The target is glutaredoxin from Desulforhopalus singaporensis: MAGSYPQIKLYAVSTCSHCRALMEFLQQNRLPFEFVYVDELLGEERRDTIKKVKQVNKRCSFPTTVIGEAVVVGFKEDELKEVLGI

The starting design is a 67-residue minibinder: PSEEKIEKIKEKVKREVKEAFGEDPEELTRRVIEKAIEKYKEQGDDEVMVIAEFGGDLLLFYIDLNQ

This is the structural model for those sequences.
Amino acid sequence: MAGSYPQIKLYAVSTCSHCRALMEFLQQNRLPFEFVYVDELLGEERRDTIKKVKQVNKRCSFPTTVIGEAVVVGFKEDELKEVLGI
Amino acid sequence: PSEEKIEKIKEKVKREVKEAFGEDPEELTRRVIEKAIEKYKEQGDDEVMVIAEFGGDLLLFYIDLNQ
Repeated sequence: MAGSYPQIKLYAVSTCSHCRALMEFLQQNRLPFEFVYVDELLGEERRDTIKKVKQVNKRCSFPTTVIGEAVVVGFKEDELKEVLGI
Repeated sequence: PSEEKIEKIKEKVKREVKEAFGEDPEELTRRVIEKAIEKYKEQGDDEVMVIAEFGGDLLLFYIDLNQ
């Protein structure tokens, strides 16, 4: 049953230890995910990405994880498990 | 460093904090303004990005002085 997990998109900052911990959590649970370091983007791509983050998280804080239609702000292991059904 | 642009930084930071939190946490606003002005003076760029910690979260403030 390929694709039984929702798409996971992680918005991160390259200097953020909680972002790295969240990535390790996803990897340990064998959950494929996409990520972007917003602080490493430039120009229009950076502006557009920041806008996308603000659309799902008004504070523009990191990490911000989009899981299907759900959003988890911060590295909240219990909330991530609940949303992911693990 | 332009005084006009420094005032624009202050205004944009205050607006972004209010939009994010609904109220203005004055201490966060002050810290971000200080860092943004420092970065503006240091790099001389019309795009200023500040990363600040608040309540255990990392926040990103992106100030485009050409808007």

All structures and outcomes here are computed, not measured.

## Round 1: A20L/L59A

Binder residues A20 and L59 both touch target R59, and L59 also meets target S61. With A20L/L59A applied, predicted binding is reduced. L20 adds contacts with target K58 and R59, while A59 keeps only S61. That lost reach may outweigh the gains, though neither substitution is isolated. The start remains the working design.

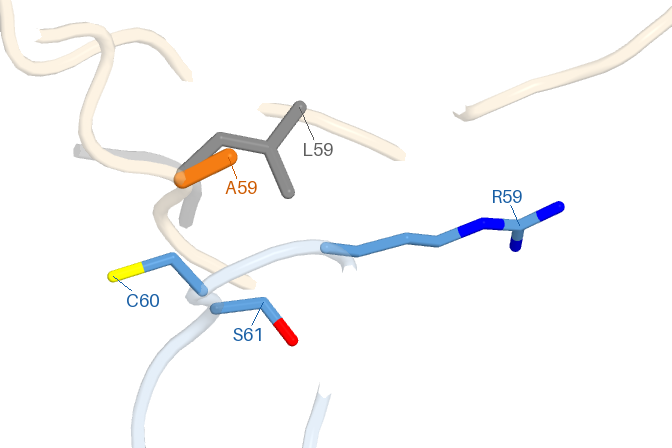
L59A beside target R59, C60 and S61, with the old side chain gray, the new one orange and target residues blue. Dashes in these pictures mark polar contacts in a single prediction; a bond that most other predictions lack is treated as absent in the text.

## Round 2: E16K/L60Y

Binder E16 forms a salt bridge with target K54, while L60 rests against target I50 and F62. E16K/L60Y is predicted to make a far poorer binder. No reliable bound structure emerges, so charge repulsion and an oversized ring are only possible causes.

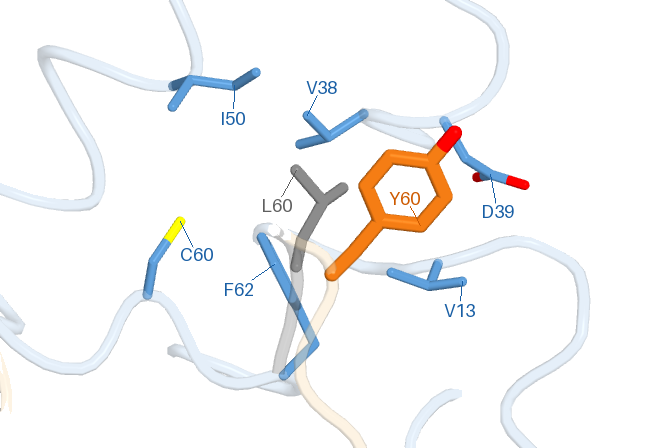
L60Y laid onto the earlier pose, near target I50 and F62.

## Round 3: L58P

On the binder's second strand, L58 touches target C16 and shares a backbone hydrogen bond with target F62. What L58P does is boost predicted binding. Proline keeps that bond and nestles against target V13, C16 and F62, suggesting that its compact ring suits this nonpolar patch. It joins the working design.

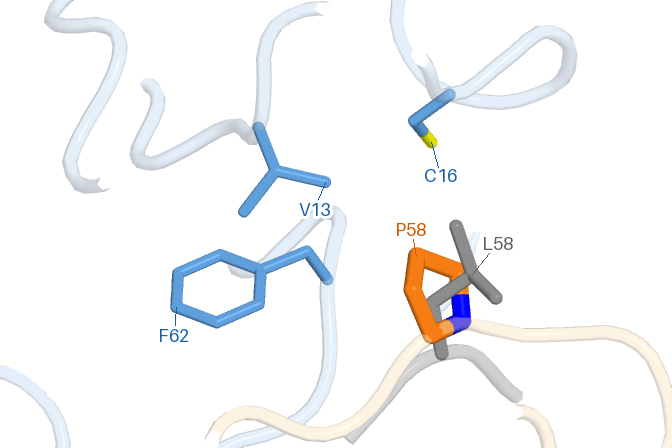
L58P beside target V13, C16 and F62.

## Round 4: L60G

Binder L60 now sits among target V38, I50 and F62. According to the prediction, L60G makes the binder much worse at holding the target. The backbone hydrogen bond to target C60 survives, but apparently cannot make up for the missing hydrophobic side chain.

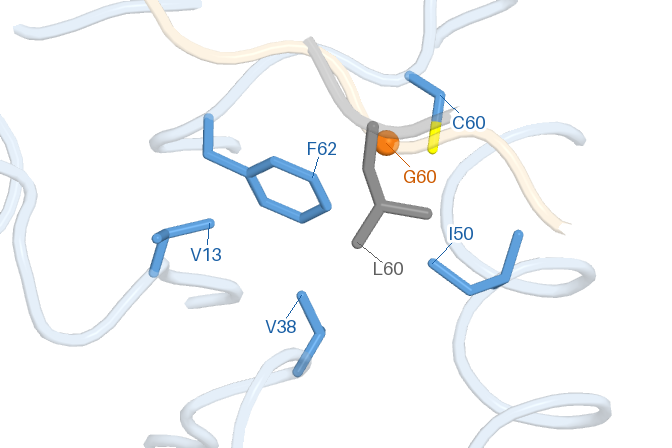
L60G beside target V38, I50, C60 and F62.

## Round 5: A20E/Y62M

Binder A20 touches target R59, and Y62 lies against target R47 and I50. After A20E/Y62M, the binder is expected to hold on more loosely than the working design. E20 gains a salt bridge to target K54, while M62 trades both old partners for target R46. Leaving I50 uncovered may be the cost.

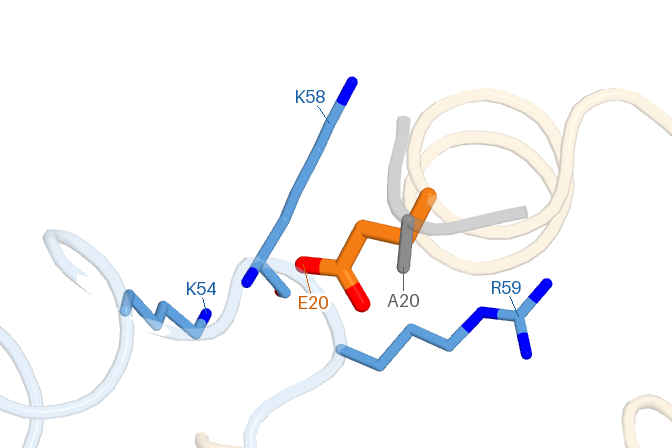
A20E beside target K54, K58 and R59.

## Round 6: D57V/L60M

Binder D57 hydrogen-bonds to target H18, and L60 contacts target V38, I50 and F62. With D57V/L60M applied, modelled binding is reduced. V57 loses the bond and only grazes the target. M60 keeps leucine's partners and adds target D39, but binder P58 stops packing against F62, hinting at a disturbed fit.

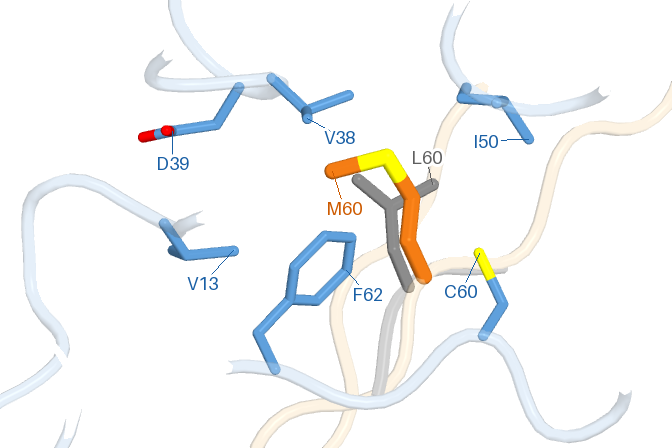
L60M beside target V38, D39, I50 and F62.

## Round 7: P58G

Binder P58 covers target V13, C16 and F62. Against the working design, P58G is predicted to leave a far poorer binder. Glycine retains only the backbone bond to F62, supporting the idea that proline's packing, and perhaps its rigidity, matters.

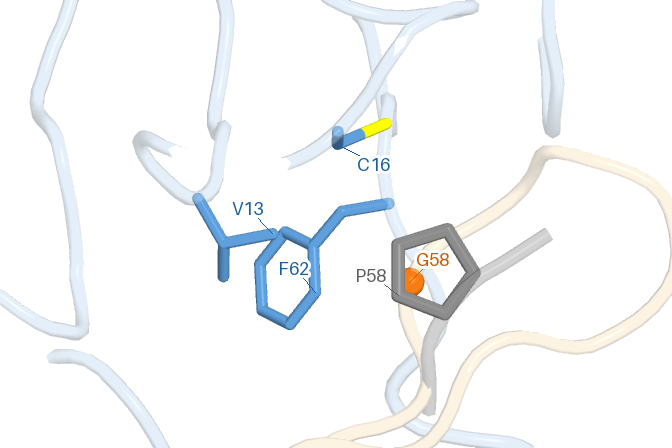
P58G beside target V13, C16 and F62.

## Round 8: A20G/L60K/Y62F

Binder A20 meets target R59, L60 occupies the hydrophobic patch around target F62, and Y62 touches target R47 and I50. What A20G/L60K/Y62F does is sharply reduce predicted binding. The binder cannot be placed reliably, so contacts offer no explanation, though burying lysine's charge is a plausible problem.

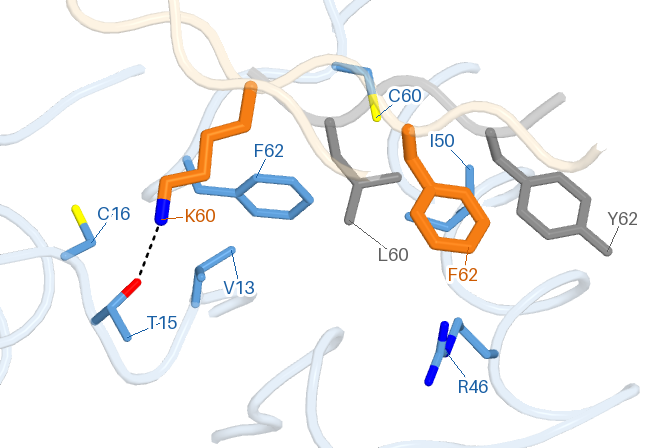
L60K/Y62F near target R46, I50 and F62.

## Round 9: L59V

Binder L59 currently touches only target S61. According to the prediction, L59V makes the binder neither clearly better nor worse at holding the target. Valine keeps that contact, which probably explains the tie. The working design retains leucine.

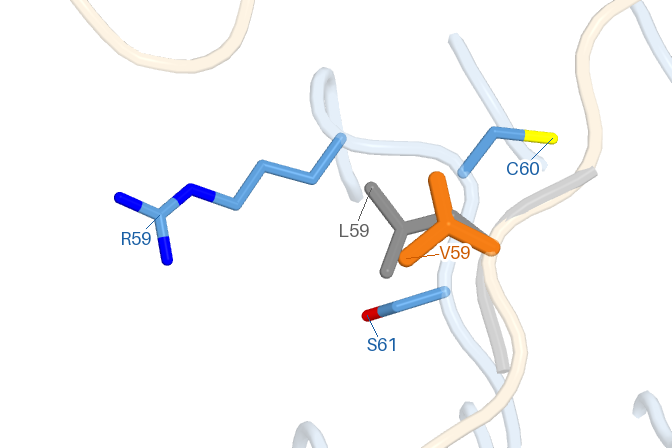
L59V beside target R59, C60 and S61.

## Round 10: D24G/Y62L

Binder D24, in a loop, has no lasting target contact, while Y62 leans on target R47 and I50. After D24G/Y62L, the binder is expected to hold on more tightly. L62 keeps both partners, and binder E47 gains a salt bridge to target R46 and packing against R47. Leucine may leave E47 more room, although G24 could help without touching the target. Both substitutions carry forward.

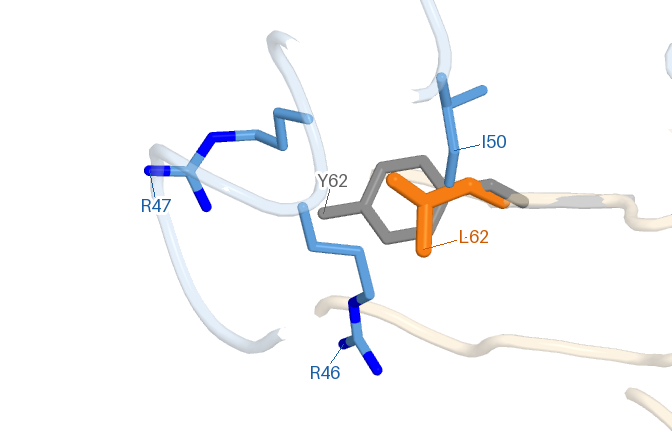
Y62L beside target R46, R47 and I50.

## Round 11: E16Y/M49F/L60N

Binder E16 pairs with target K54, M49 touches target D39 and R46, and L60 contacts target V38, I50 and F62. With E16Y/M49F/L60N applied, computed binding is greatly reduced. There is no dependable structure to inspect. Removing a charge, adding bulk and making position 60 polar could each contribute.

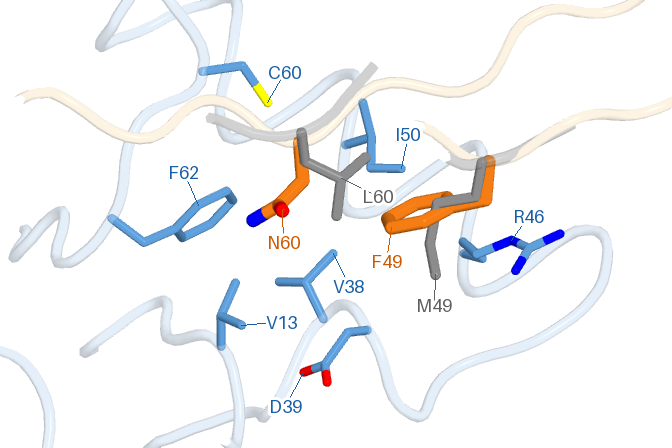
M49F/L60N laid onto the earlier pose, near target D39, R46, I50 and F62.

## Round 12: D57L

Binder D57 makes a hydrogen bond to target H18. D57L is predicted to leave binding essentially unchanged. Leucine instead settles against target S61 and G74, apparently a fair exchange. The working design keeps aspartate.

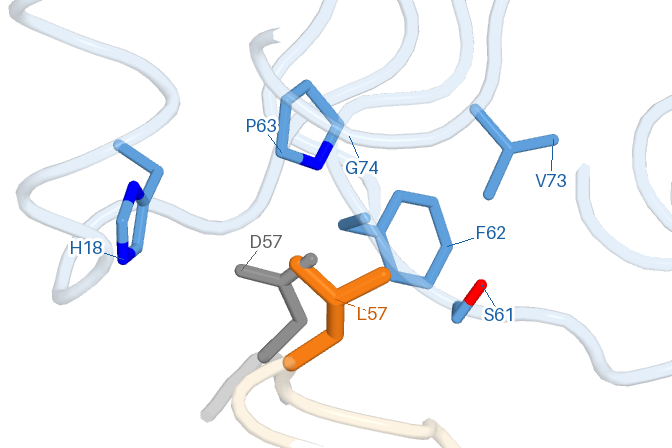
D57L beside target H18, S61 and G74.

## Round 13: F21Q

On the binder's first helix, F21 lies against target R59. What F21Q does is weaken predicted binding. Glutamine scarcely reaches R59, and a backbone hydrogen bond from binder A20 to that arginine disappears. The broad aromatic ring likely gives R59 better support.

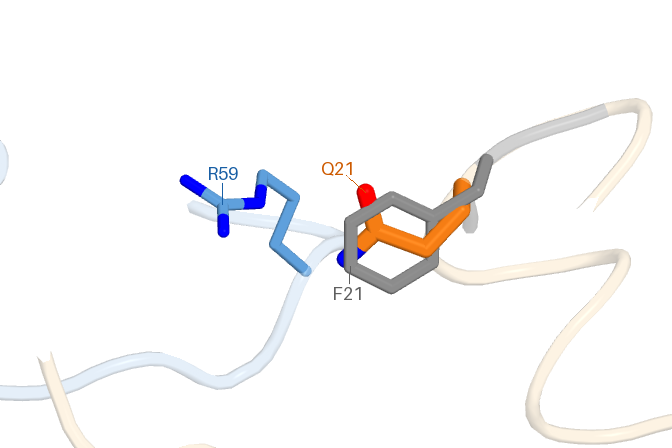
F21Q beside target R59.

## Round 14: M49F/L62F

Binder M49 contacts target D39 and R46, and L62 contacts target R47 and I50. According to the prediction, M49F/L62F makes the binder far worse at holding the target. The rings keep those partners and F49 adds I50, but binder E47 loses its salt bridge to R46. Two rigid rings may crowd this area.

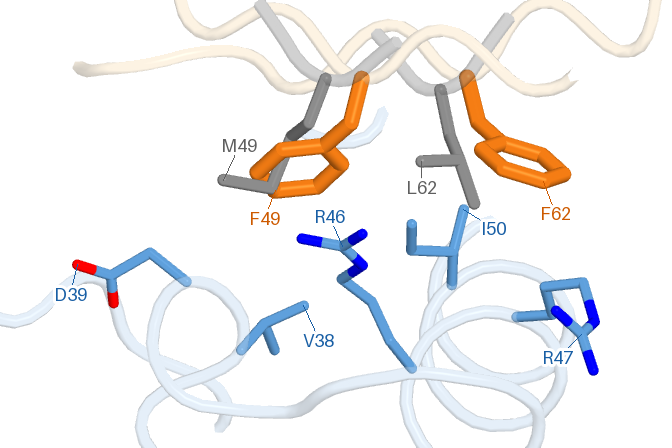
M49F/L62F beside target D39, R46, R47 and I50.

## Round 15: E27D/G55E/L59H

Binder E27, on the second helix, and G55, in a loop, have no consistent target partners, while L59 touches target S61. After E27D/G55E/L59H, the binder is expected to hold on more tightly than the working design. E55 forms a salt bridge with target R59, H59 touches both R59 and S61, and binder I51 reaches target V13. D27 stays unengaged. The added grip on R59 is the likely benefit, and all three carry forward.

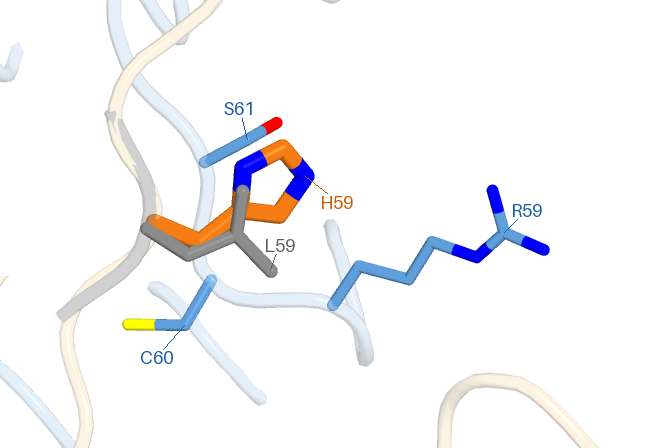
L59H beside target R59, C60 and S61.

## Round 16: H59F

Binder H59 rests against target R59 and S61. With H59F applied, predicted binding is reduced. Phenylalanine keeps both contacts, yet the salt bridge from binder E55 to R59 is lost. Histidine's smaller, polar ring may accommodate that charged pair better.

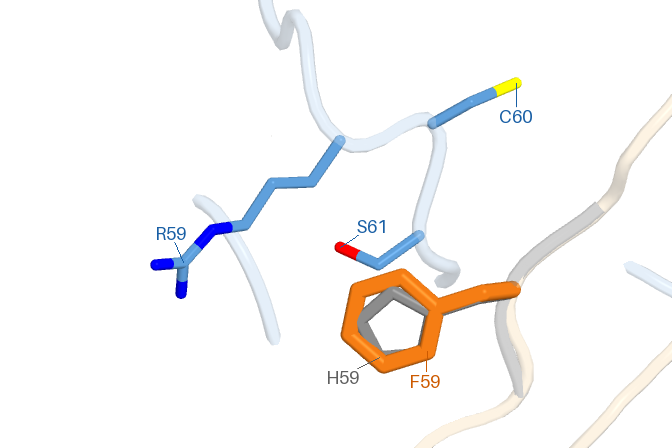
H59F beside target R59, C60 and S61.

## Round 17: E55P/P58A/H59Q

Binder E55 and H59 both engage target R59, while P58 covers target V13, C16 and F62. E55P/P58A/H59Q is predicted to leave a much poorer binder. P55 and Q59 make new hydrogen bonds, to target H18 and R59 respectively. These probably cannot repay the loss of the E55 salt bridge, the packing at position 58 and binder D57's bond to H18.

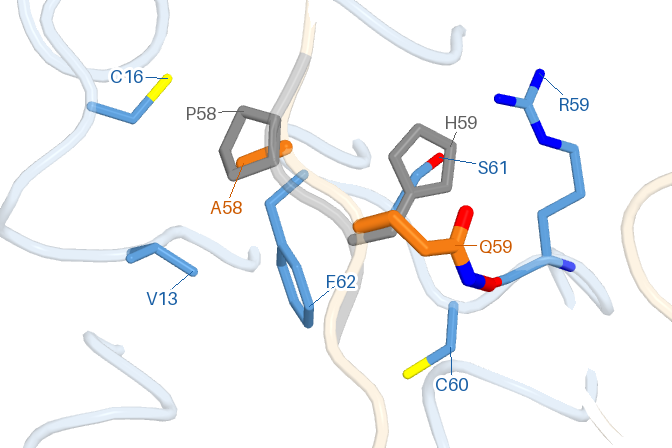
P58A/H59Q beside target V13, C16, R59 and F62.

## Round 18: M49H

On the binder's first strand, M49 spans target D39 and R46. What M49H does is reduce modelled binding. Histidine touches and hydrogen-bonds to R46 but lets go of D39, suggesting that flexible methionine fits this space better.

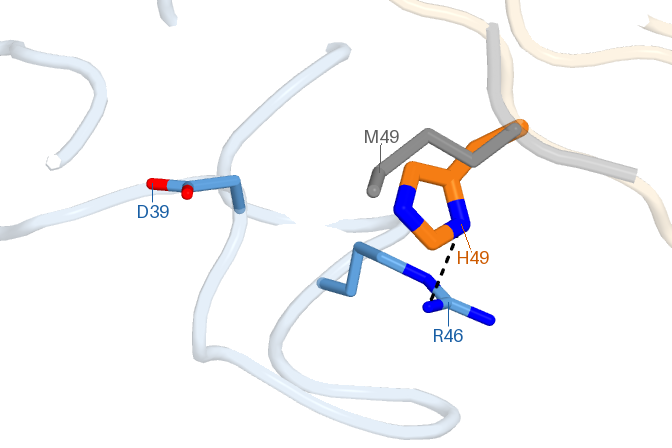
M49H beside target D39 and R46.

## What this target wants

The best design carries D24G/E27D/G55E/L58P/L59H/Y62L and is predicted to bind far better than the start: PSEEKIEKIKEKVKREVKEAFGEGPEDLTRRVIEKAIEKYKEQGDDEVMVIAEFEGDPHLFLIDLNQ

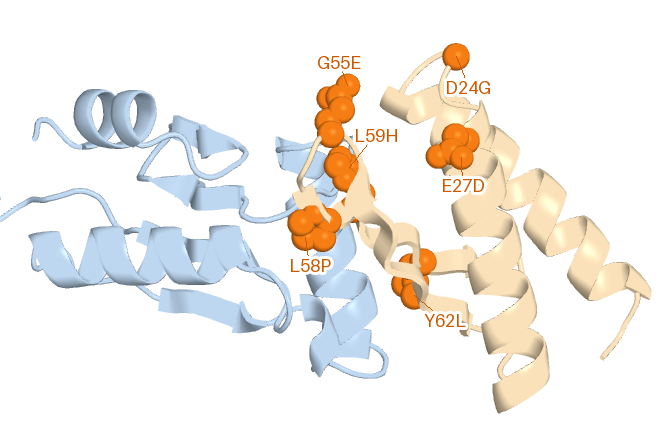
The final complex, with the target pale blue, the binder pale orange and side chains that differ from the start as orange spheres.

The predictions favor a binder strand whose backbone pairs with target C60 and F62, supported by well-fitted nonpolar side chains. That means proline at binder position 58, against target V13, C16 and F62, and leucine at 60, against target I50 and F62. Nearby, they favor flexible methionine at binder position 49 and probably leucine at 62, though the latter arrives with another substitution.

Around this core, the favored design answers the target's positive charges with glutamates: binder E16 for K54, E47 for R46 and R47, and E55 for R59. Binder F21 and H59 add rings against that same arginine. Binder position 57 is more forgiving, accepting aspartate or leucine.

The predictions argue against glycine at binder position 58 or 60, glutamine at 21, histidine at 49, phenylalanine in place of H59, and paired phenylalanines at 49 and 62. Every variant that replaces L60 fares worse, although only glycine is tried alone.